# Shaping a minibinder against a bacterial thioredoxin domain

The target is a thioredoxin domain-containing protein from bacteria.

Target sequence: MTHYQRAPELHVSEWLNTPEPITLAQLKGEVVVLHAFQMLCPTCVSHGLPQAQALHKLFADEKVNILGLHTVFEHHQVMDKAALKVFISEYRLSFPIGIDTPSTQGVIPKTMQEYMLRGTPSIIVIDKQGQIRLSHFGHIPDLALGKIVGQLVAEPFETDKHTSPSKDTDIFKPQEERAEKGCDQTGCSI

Starting minibinder: MELKPIEEVYYRVFQEFLEEAKKYGYEAEIEYLRRRGIEFHAEIGYRAAKKVGDKELLSFLKELLR

Predicted structure:
């Protein structure tokens, strides 16, 4: 049985580019691609946000929701709502964008803290069951992201049901082995 | 002033960085900003500073963009 982590609910103080607030609970049954960014993050501007916009257009009229999250953890005074609205207009971003709720306990906003994000850009892909299937800090190639999203769109959505215990319990086992490491941001030498 | 909205935003941004440079040292702040890869943003700030005639910010941004 594959086990994925449930995506925590978003903590958003205000939504832009959408008529109503959005929650992950409302989007159960649909795929969610969450793009965490900051206006001053160069990789967000050059790669992450154009990628989010392209996915938003590509999956229009499908059950895929592209959401931006402005996760301000530095230079708070100059990355305010007014600046963000100008930024959204200048870069012609049309997907919904939430402002990550500021923390009263430090500089890291609440959603970034709960998701344990390491910085921006961060890309989180959430399946129809509300489970995190990708959480990546940094750039990810367009085709790799498109492939993952397409696979998750094709997966069935199963509603919650009362589950009877199985009598046949040829269990389990095993074990995932010790992780076979794939490539990461430092290279493919494993 | 005839700043485009985005130029107004980055004018404010680079005014904050100039104040940090006065506080922490110009060379240290420039090295910090270069490590962050702020070159694209600095060009927007430079255009804004030029339109405003802000000589202090222009001097700072000329060094940053060198």
């Amino acid at each position: 049985m594959t086990h994925y982590q449930r995506a925590p609910e978003l903590h958003v103080s205000e939504w832009l580019n959408t008529p109503e607030p959005i929650t992950l609970a409302q989007l159960k049954g649909e795929v969610v691609v969450l793009h965490a960014f900051q206006m001053l993050c160069p990789t967000c501007v050059s790669h992450g946000l154009p990628q989010a916009q392209a996915l938003h257009k590509l999956f229009a009229d499908e059950k895929v929701n592209i959401l931006g999250l402005h996760t301000v953890f530095e230079h708070h005074q100059v990355m305010d709502k007014a600046a963000l609205k100008v930024f959204i207009s200048e870069y012609r971003l049309s997907f919904p964008i939430g402002i990550d709720t500021p923390s009263t306990q430090g500089v890291i906003p609440k959603t970034m803290q709960e998701y344990m994000l390491r910085g921006t850009p961060s890309i989180i892909v959430i399946d129809k069951q509300g489970q995190i299937r990708l959480s990546h800090f940094g750039h990810i190639p367009d085709l790799a992201l498109g492939k993952i999203v397409g696979q998750l769109v094709a997966e069935p959505f199963e509603t919650d049901k009362h589950t009877s215990p199985s009598k046949d319990t040829d269990i389990f086992k095993p074990q995932e082995e010790r992780a076979e490491k794939g490539c990461d941001q430092t290279g493919c030498s494993i | 002033m005839e700043l485009k909205p985005i130029e107004e935003v980055y004018y404010r941004v680079f005014q904050e960085f100039l104040e940090e440079a006065k506080k922490y040292g110009y060379e240290a702040e420039i090295e910090y900003l270069r490590r962050r890869g702020i070159e694209f943003h600095a060009e927007i700030g430079y255009r804004a500073a030029k339109k405003v005639g802000d000589k202090e910010l222009l001097s700072f941004l000329k060094e940053l963009l060198r």

All structures and binding outcomes here are computed predictions, with no measurements behind them.

## The first helix against the target's Ala83, Val86 and Glu90

The first round tests Ile6→Trp in the binder's first helix, where isoleucine rests against the target's Val86 and Glu90. Predicted binding is greatly reduced, and the starting design remains the parent, the best design so far and the basis for the next mutation. The variant cannot be placed reliably on the target, perhaps because the indole is too large for this site.

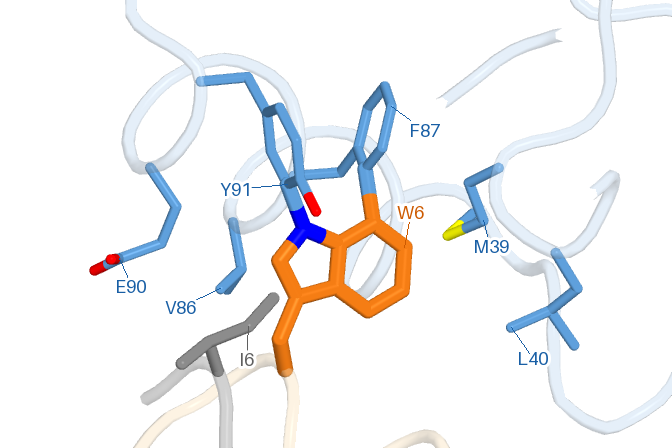
Ile6→Trp, with the old side chain in gray, the new one in orange and target residues, including Val86, Phe87 and Glu90, in blue. Each close-up shows one of several predicted models, with close polar atoms joined by dashes; the text goes by what most predictions agree on, which may be fewer bonds.

One helical turn along, Val9→Trp replaces a binder residue that touches the target's Ala83 and Val86. The mutation is computed to be unfavorable and is dropped. Tryptophan reaches the target's Met39, Leu40, Ala83 and Phe87 and hydrogen-bonds to its Val78 backbone, while binder Tyr10 gains a hydrogen bond to target Tyr91. The Val86 contact disappears, however, suggesting that the ring finds its new partners at the expense of a snug original fit.

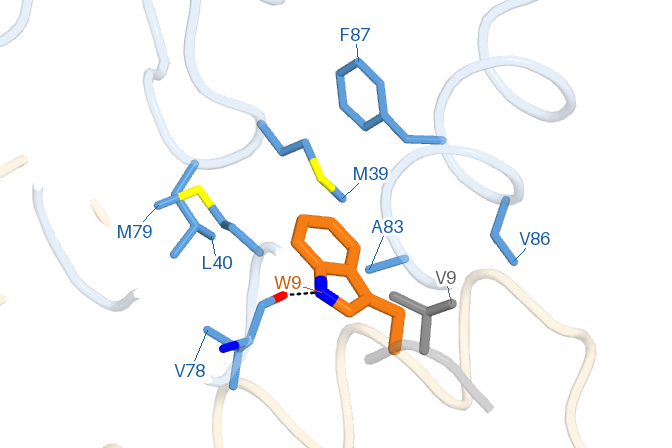
Val9→Trp among target residues including Met39, Leu40, Val78, Ala83, Val86 and Phe87.

Ile6→Arg puts a positive charge where the binder's isoleucine meets target Val86 and Glu90. It is predicted to impair binding, so the parent stands. Arginine lies along Glu90 and forms a salt bridge with it, but leaves Val86. An ion pair competing with water probably does not repay the lost hydrophobic contact.

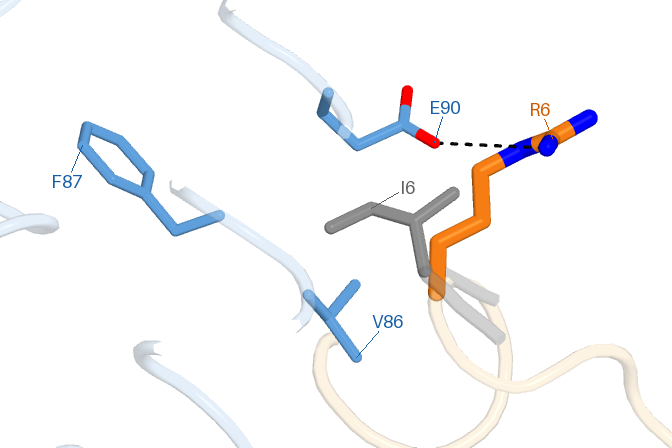
Ile6→Arg beside the target's Val86, Phe87 and Glu90.

With Val9→Asp, a carboxylate takes the place of the binder's valine against target Ala83 and Val86. Predicted binding is sharply reduced, and valine stays. No dependable bound structure emerges. Aspartate likely fails to reproduce valine's nonpolar packing, and would have to shed water beside side chains that cannot compensate its charge.

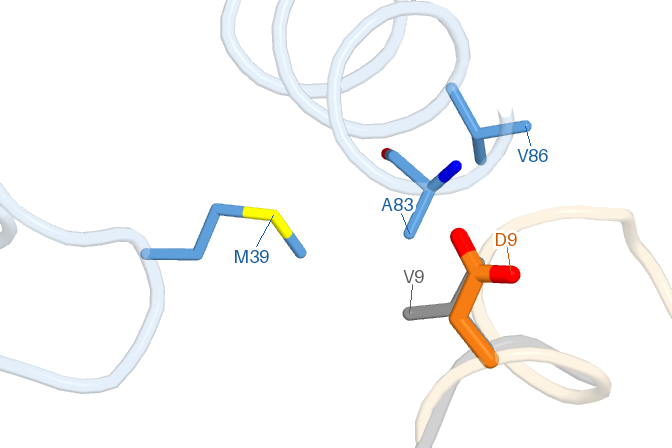
Val9→Asp, laid onto the parent's pose, near the target's Met39, Ala83 and Val86.

The next round, Ile6→Lys, returns to the binder's contact with target Val86 and Glu90. This mutation is computed to be unfavorable and is not kept. Like arginine, lysine lies against Glu90 and pairs with its charge while giving up Val86. Together, the substitutions suggest that position 6 needs a moderately sized hydrophobic group, despite its acidic neighbor.

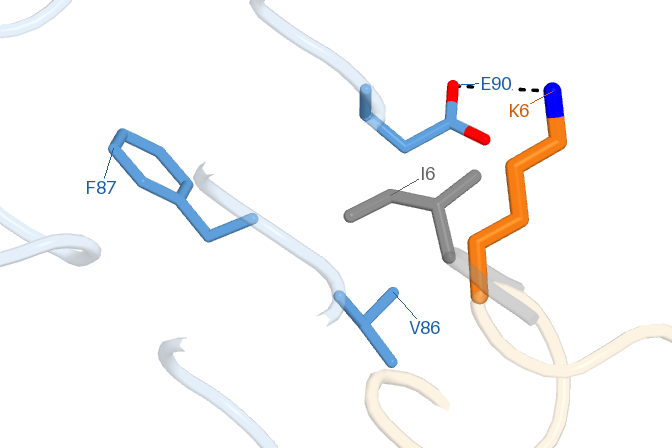
Ile6→Lys with the target's Val86, Phe87 and Glu90.

## The third helix and the target's Leu40 loop

His41→Phe changes a residue in the binder's third helix that touches target Val45. It is predicted to improve binding, and this variant becomes the parent. Phenylalanine keeps Val45 and also covers the target's Leu40, Cys41 and Pro42. This largely nonpolar stretch, where a loop enters a helix, probably suits a hydrocarbon ring better than a polar imidazole.

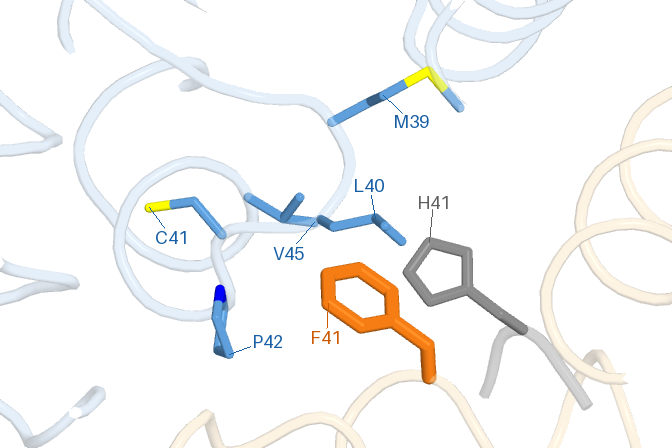
His41→Phe alongside the target's Leu40, Cys41, Pro42 and Val45.

In the same binder helix, Ile38→Phe replaces a side chain that only grazes target Leu40. Predicted binding is improved, so the parent now carries both Phe38 and Phe41. The new ring settles against the target's Leu40 and His75. Its greater reach and flat face apparently let it span two target loops that isoleucine does not connect.

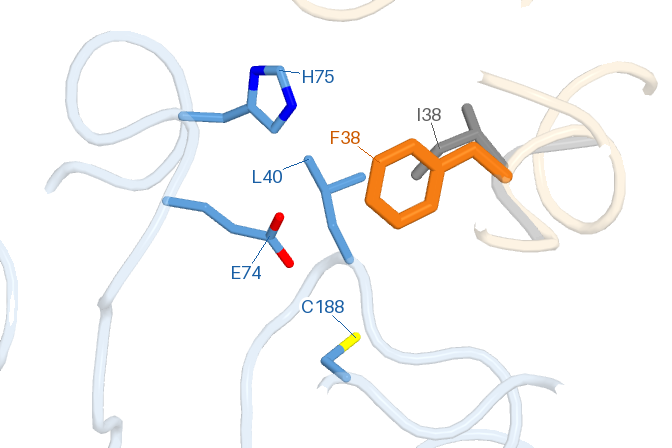
Ile38→Phe with the target's Leu40, Glu74, His75 and Cys188.

## The charged rim

Lys4→Arg alters a binder loop residue just before the first helix, where lysine has no lasting contact with the target. Predicted binding is essentially unchanged, and the parent keeps lysine. Arginine does form a salt bridge with target Glu90, but the cost of ordering and partly desolvating a flexible side chain may cancel the gain.

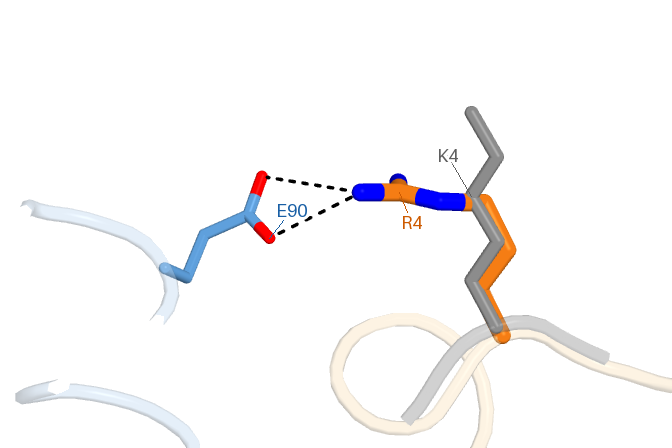
Lys4→Arg and the target's Glu90.

The opposite exchange, Arg36→Lys, falls in the binder's second helix, where arginine forms a salt bridge with target Glu74. It is computed to be roughly neutral and is not adopted. Lysine preserves the bridge and adds a hydrogen bond to the backbone of target Lys181. Either cation seems adequate, and the added bond brings no evident benefit.

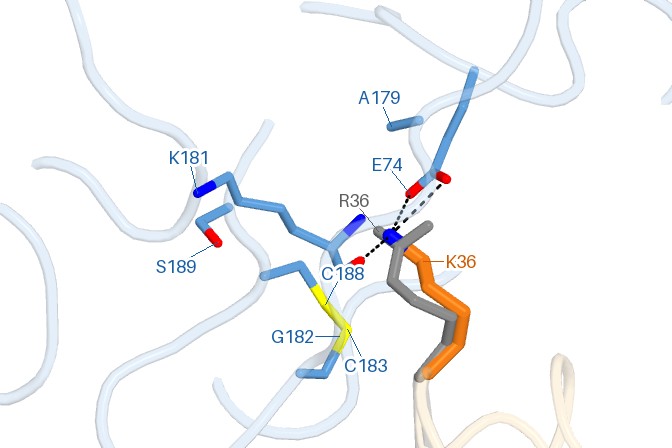
Arg36→Lys near target residues including Glu74 and Lys181.

## The nonpolar center and its surroundings

Phe41→Met substitutes a flexible chain for the binder ring that covers the target's Leu40, Cys41, Pro42 and Val45. Predicted binding is reduced, and phenylalanine is retained. Methionine holds only Val45. Elsewhere, binder Phe38 gains contact with target Pro42, while binder Glu16 loses its hydrogen bond to target His75. Since neither histidine nor methionine covers the patch, it appears to prefer a side chain that is both broad and nonpolar.

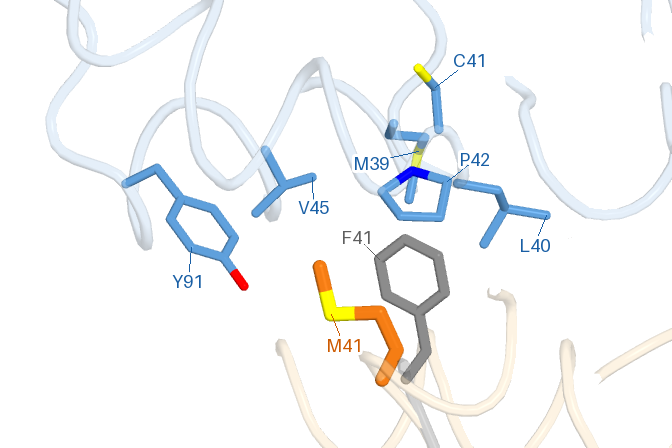
Phe41→Met beside target residues including Leu40, Cys41, Pro42 and Val45.

Back in the binder's first helix, Val9→Ala shortens the side chain facing target Ala83 and Val86. The mutation is predicted to impair binding severely and is discarded. The variant has no well-defined position on the target. Because alanine adds neither charge nor bulk, the likely cause is the loss of valine's branched packing surface, which may also contribute to the aspartate result.

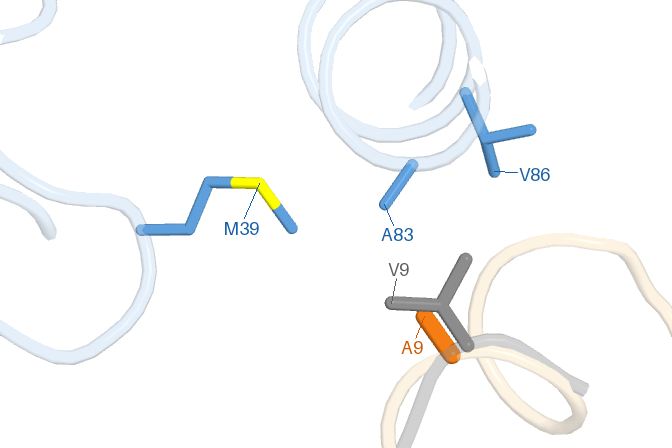
Val9→Ala, superposed on the parent's pose, with the target's Met39, Ala83 and Val86.

Arg35→Lys exchanges cations at a position in the binder's second helix that has no persistent partner on the target. Predicted binding stays about level, leaving the parent as it is. Lysine finds no partner either, which probably explains the indifference.

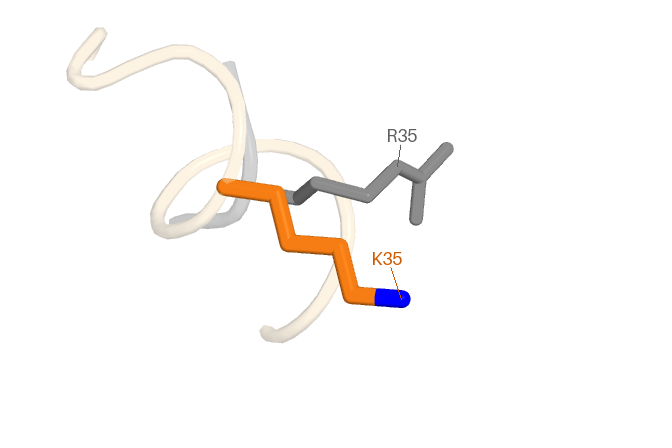
Arg35→Lys, with no target residue near enough to be drawn.

Tyr10→Trp enlarges a ring in the binder's first helix that, in the current parent, leans on target Leu40 and hydrogen-bonds to the backbone of target Met39. The change is computed to be strongly unfavorable, and tyrosine stays. The modelled complex is too uncertain to show new contacts. Plausibly, the wider indole neither fits the same space nor replaces the bond made by tyrosine's hydroxyl.

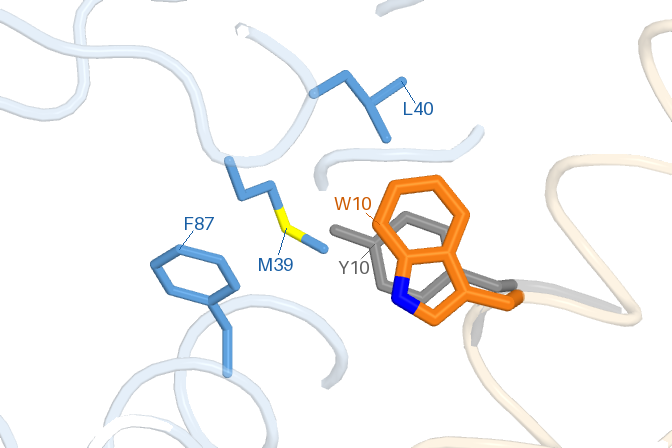
Tyr10→Trp next to the target's Met39, Leu40 and Phe87.

Phe38→His places a polar ring where the binder's phenylalanine touches target Leu40 and His75. It is predicted to impair binding and is set aside. Histidine keeps both contacts and hydrogen-bonds to His75 and the Leu40 backbone. Backbone atoms of binder Arg35 and target Cys183 also form a hydrogen bond, and binder Arg36 bonds to the target's backbone at Lys181 and Ser189.

Against these gains, binder Glu16 loses its hydrogen bond to target His75, and binder Phe40 parts from target Ser46. The contacts alone do not explain the balance, but burying a polar ring may cost more than the new bonds return.

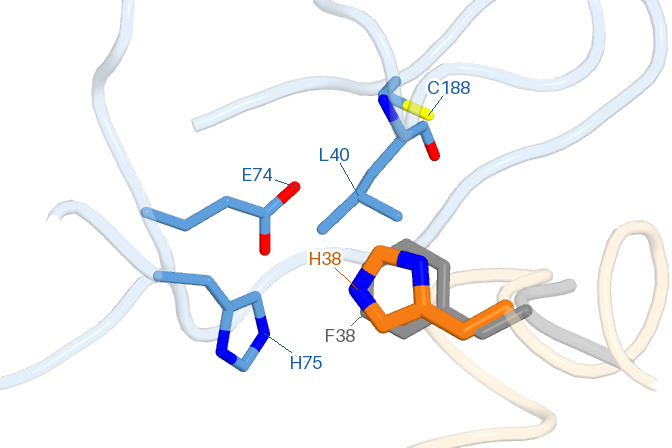
Phe38→His with the target's Leu40, Glu74, His75 and Cys188.

Farther along the binder's third helix, Tyr46→Glu puts an acid in place of a ring that makes no sustained contact with the target. Predicted binding is about the same, and the mutation is not carried forward. Glutamate likewise does not engage the target. Binder Tyr32 stops resting against target His75, apparently at little cost.

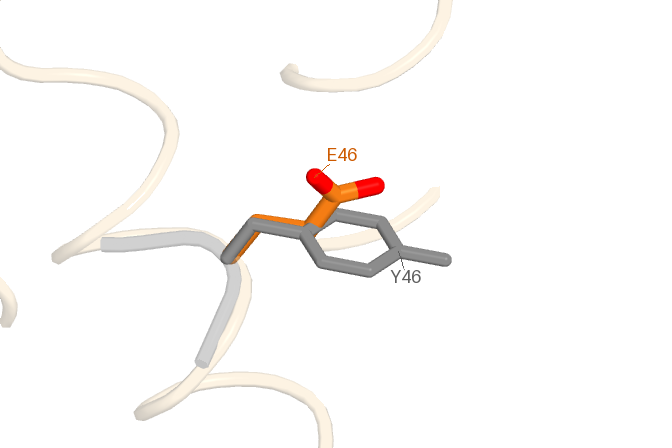
Tyr46→Glu, with no target residue close enough to appear.

## The interface as a whole

The best design overall is Ile38→Phe + His41→Phe, whose predicted binding is greatly improved over that of the starting minibinder.

Final sequence: MELKPIEEVYYRVFQEFLEEAKKYGYEAEIEYLRRRGFEFFAEIGYRAAKKVGDKELLSFLKELLR

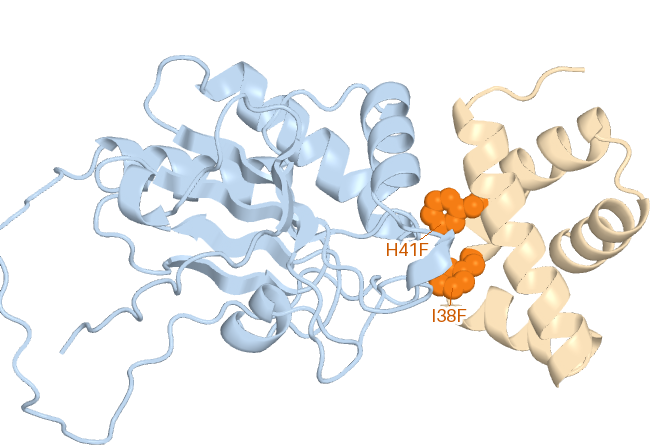
The whole final complex, with the target in pale blue, the binder in pale orange and the mutated side chains, Phe38 and Phe41, as orange spheres.

The predictions favor closely fitted nonpolar side chains on two areas of this target. Around its Leu40 loop, phenylalanine is the best residue tried at both binder position 38, which spans the target's Leu40 and His75, and position 41, which covers its Leu40, Cys41, Pro42 and Val45. Against the target helix bearing Ala83, Val86 and Glu90, they favor the binder's branched Ile6 and Val9. The neighboring binder position 10 prefers tyrosine to tryptophan for its contact with target Met39 and Leu40.

Polar contacts border this center in the final model. Binder Arg12 pairs with target Asp80, and binder Glu16 and Tyr32 hydrogen-bond to target His75, although no round mutates these residues. Opposite target Glu74, arginine and lysine serve about equally at binder position 36, and the mutations at binder positions 4, 35 and 46 matter little.

The predictions argue against tryptophan at binder positions 6, 9 and 10, a cation at 6, an acid or a smaller side chain at 9, histidine at 38 or 41, and methionine at 41. On this surface, they favor preserving well-fitted hydrophobic packing over trading it for extra salt bridges or hydrogen bonds.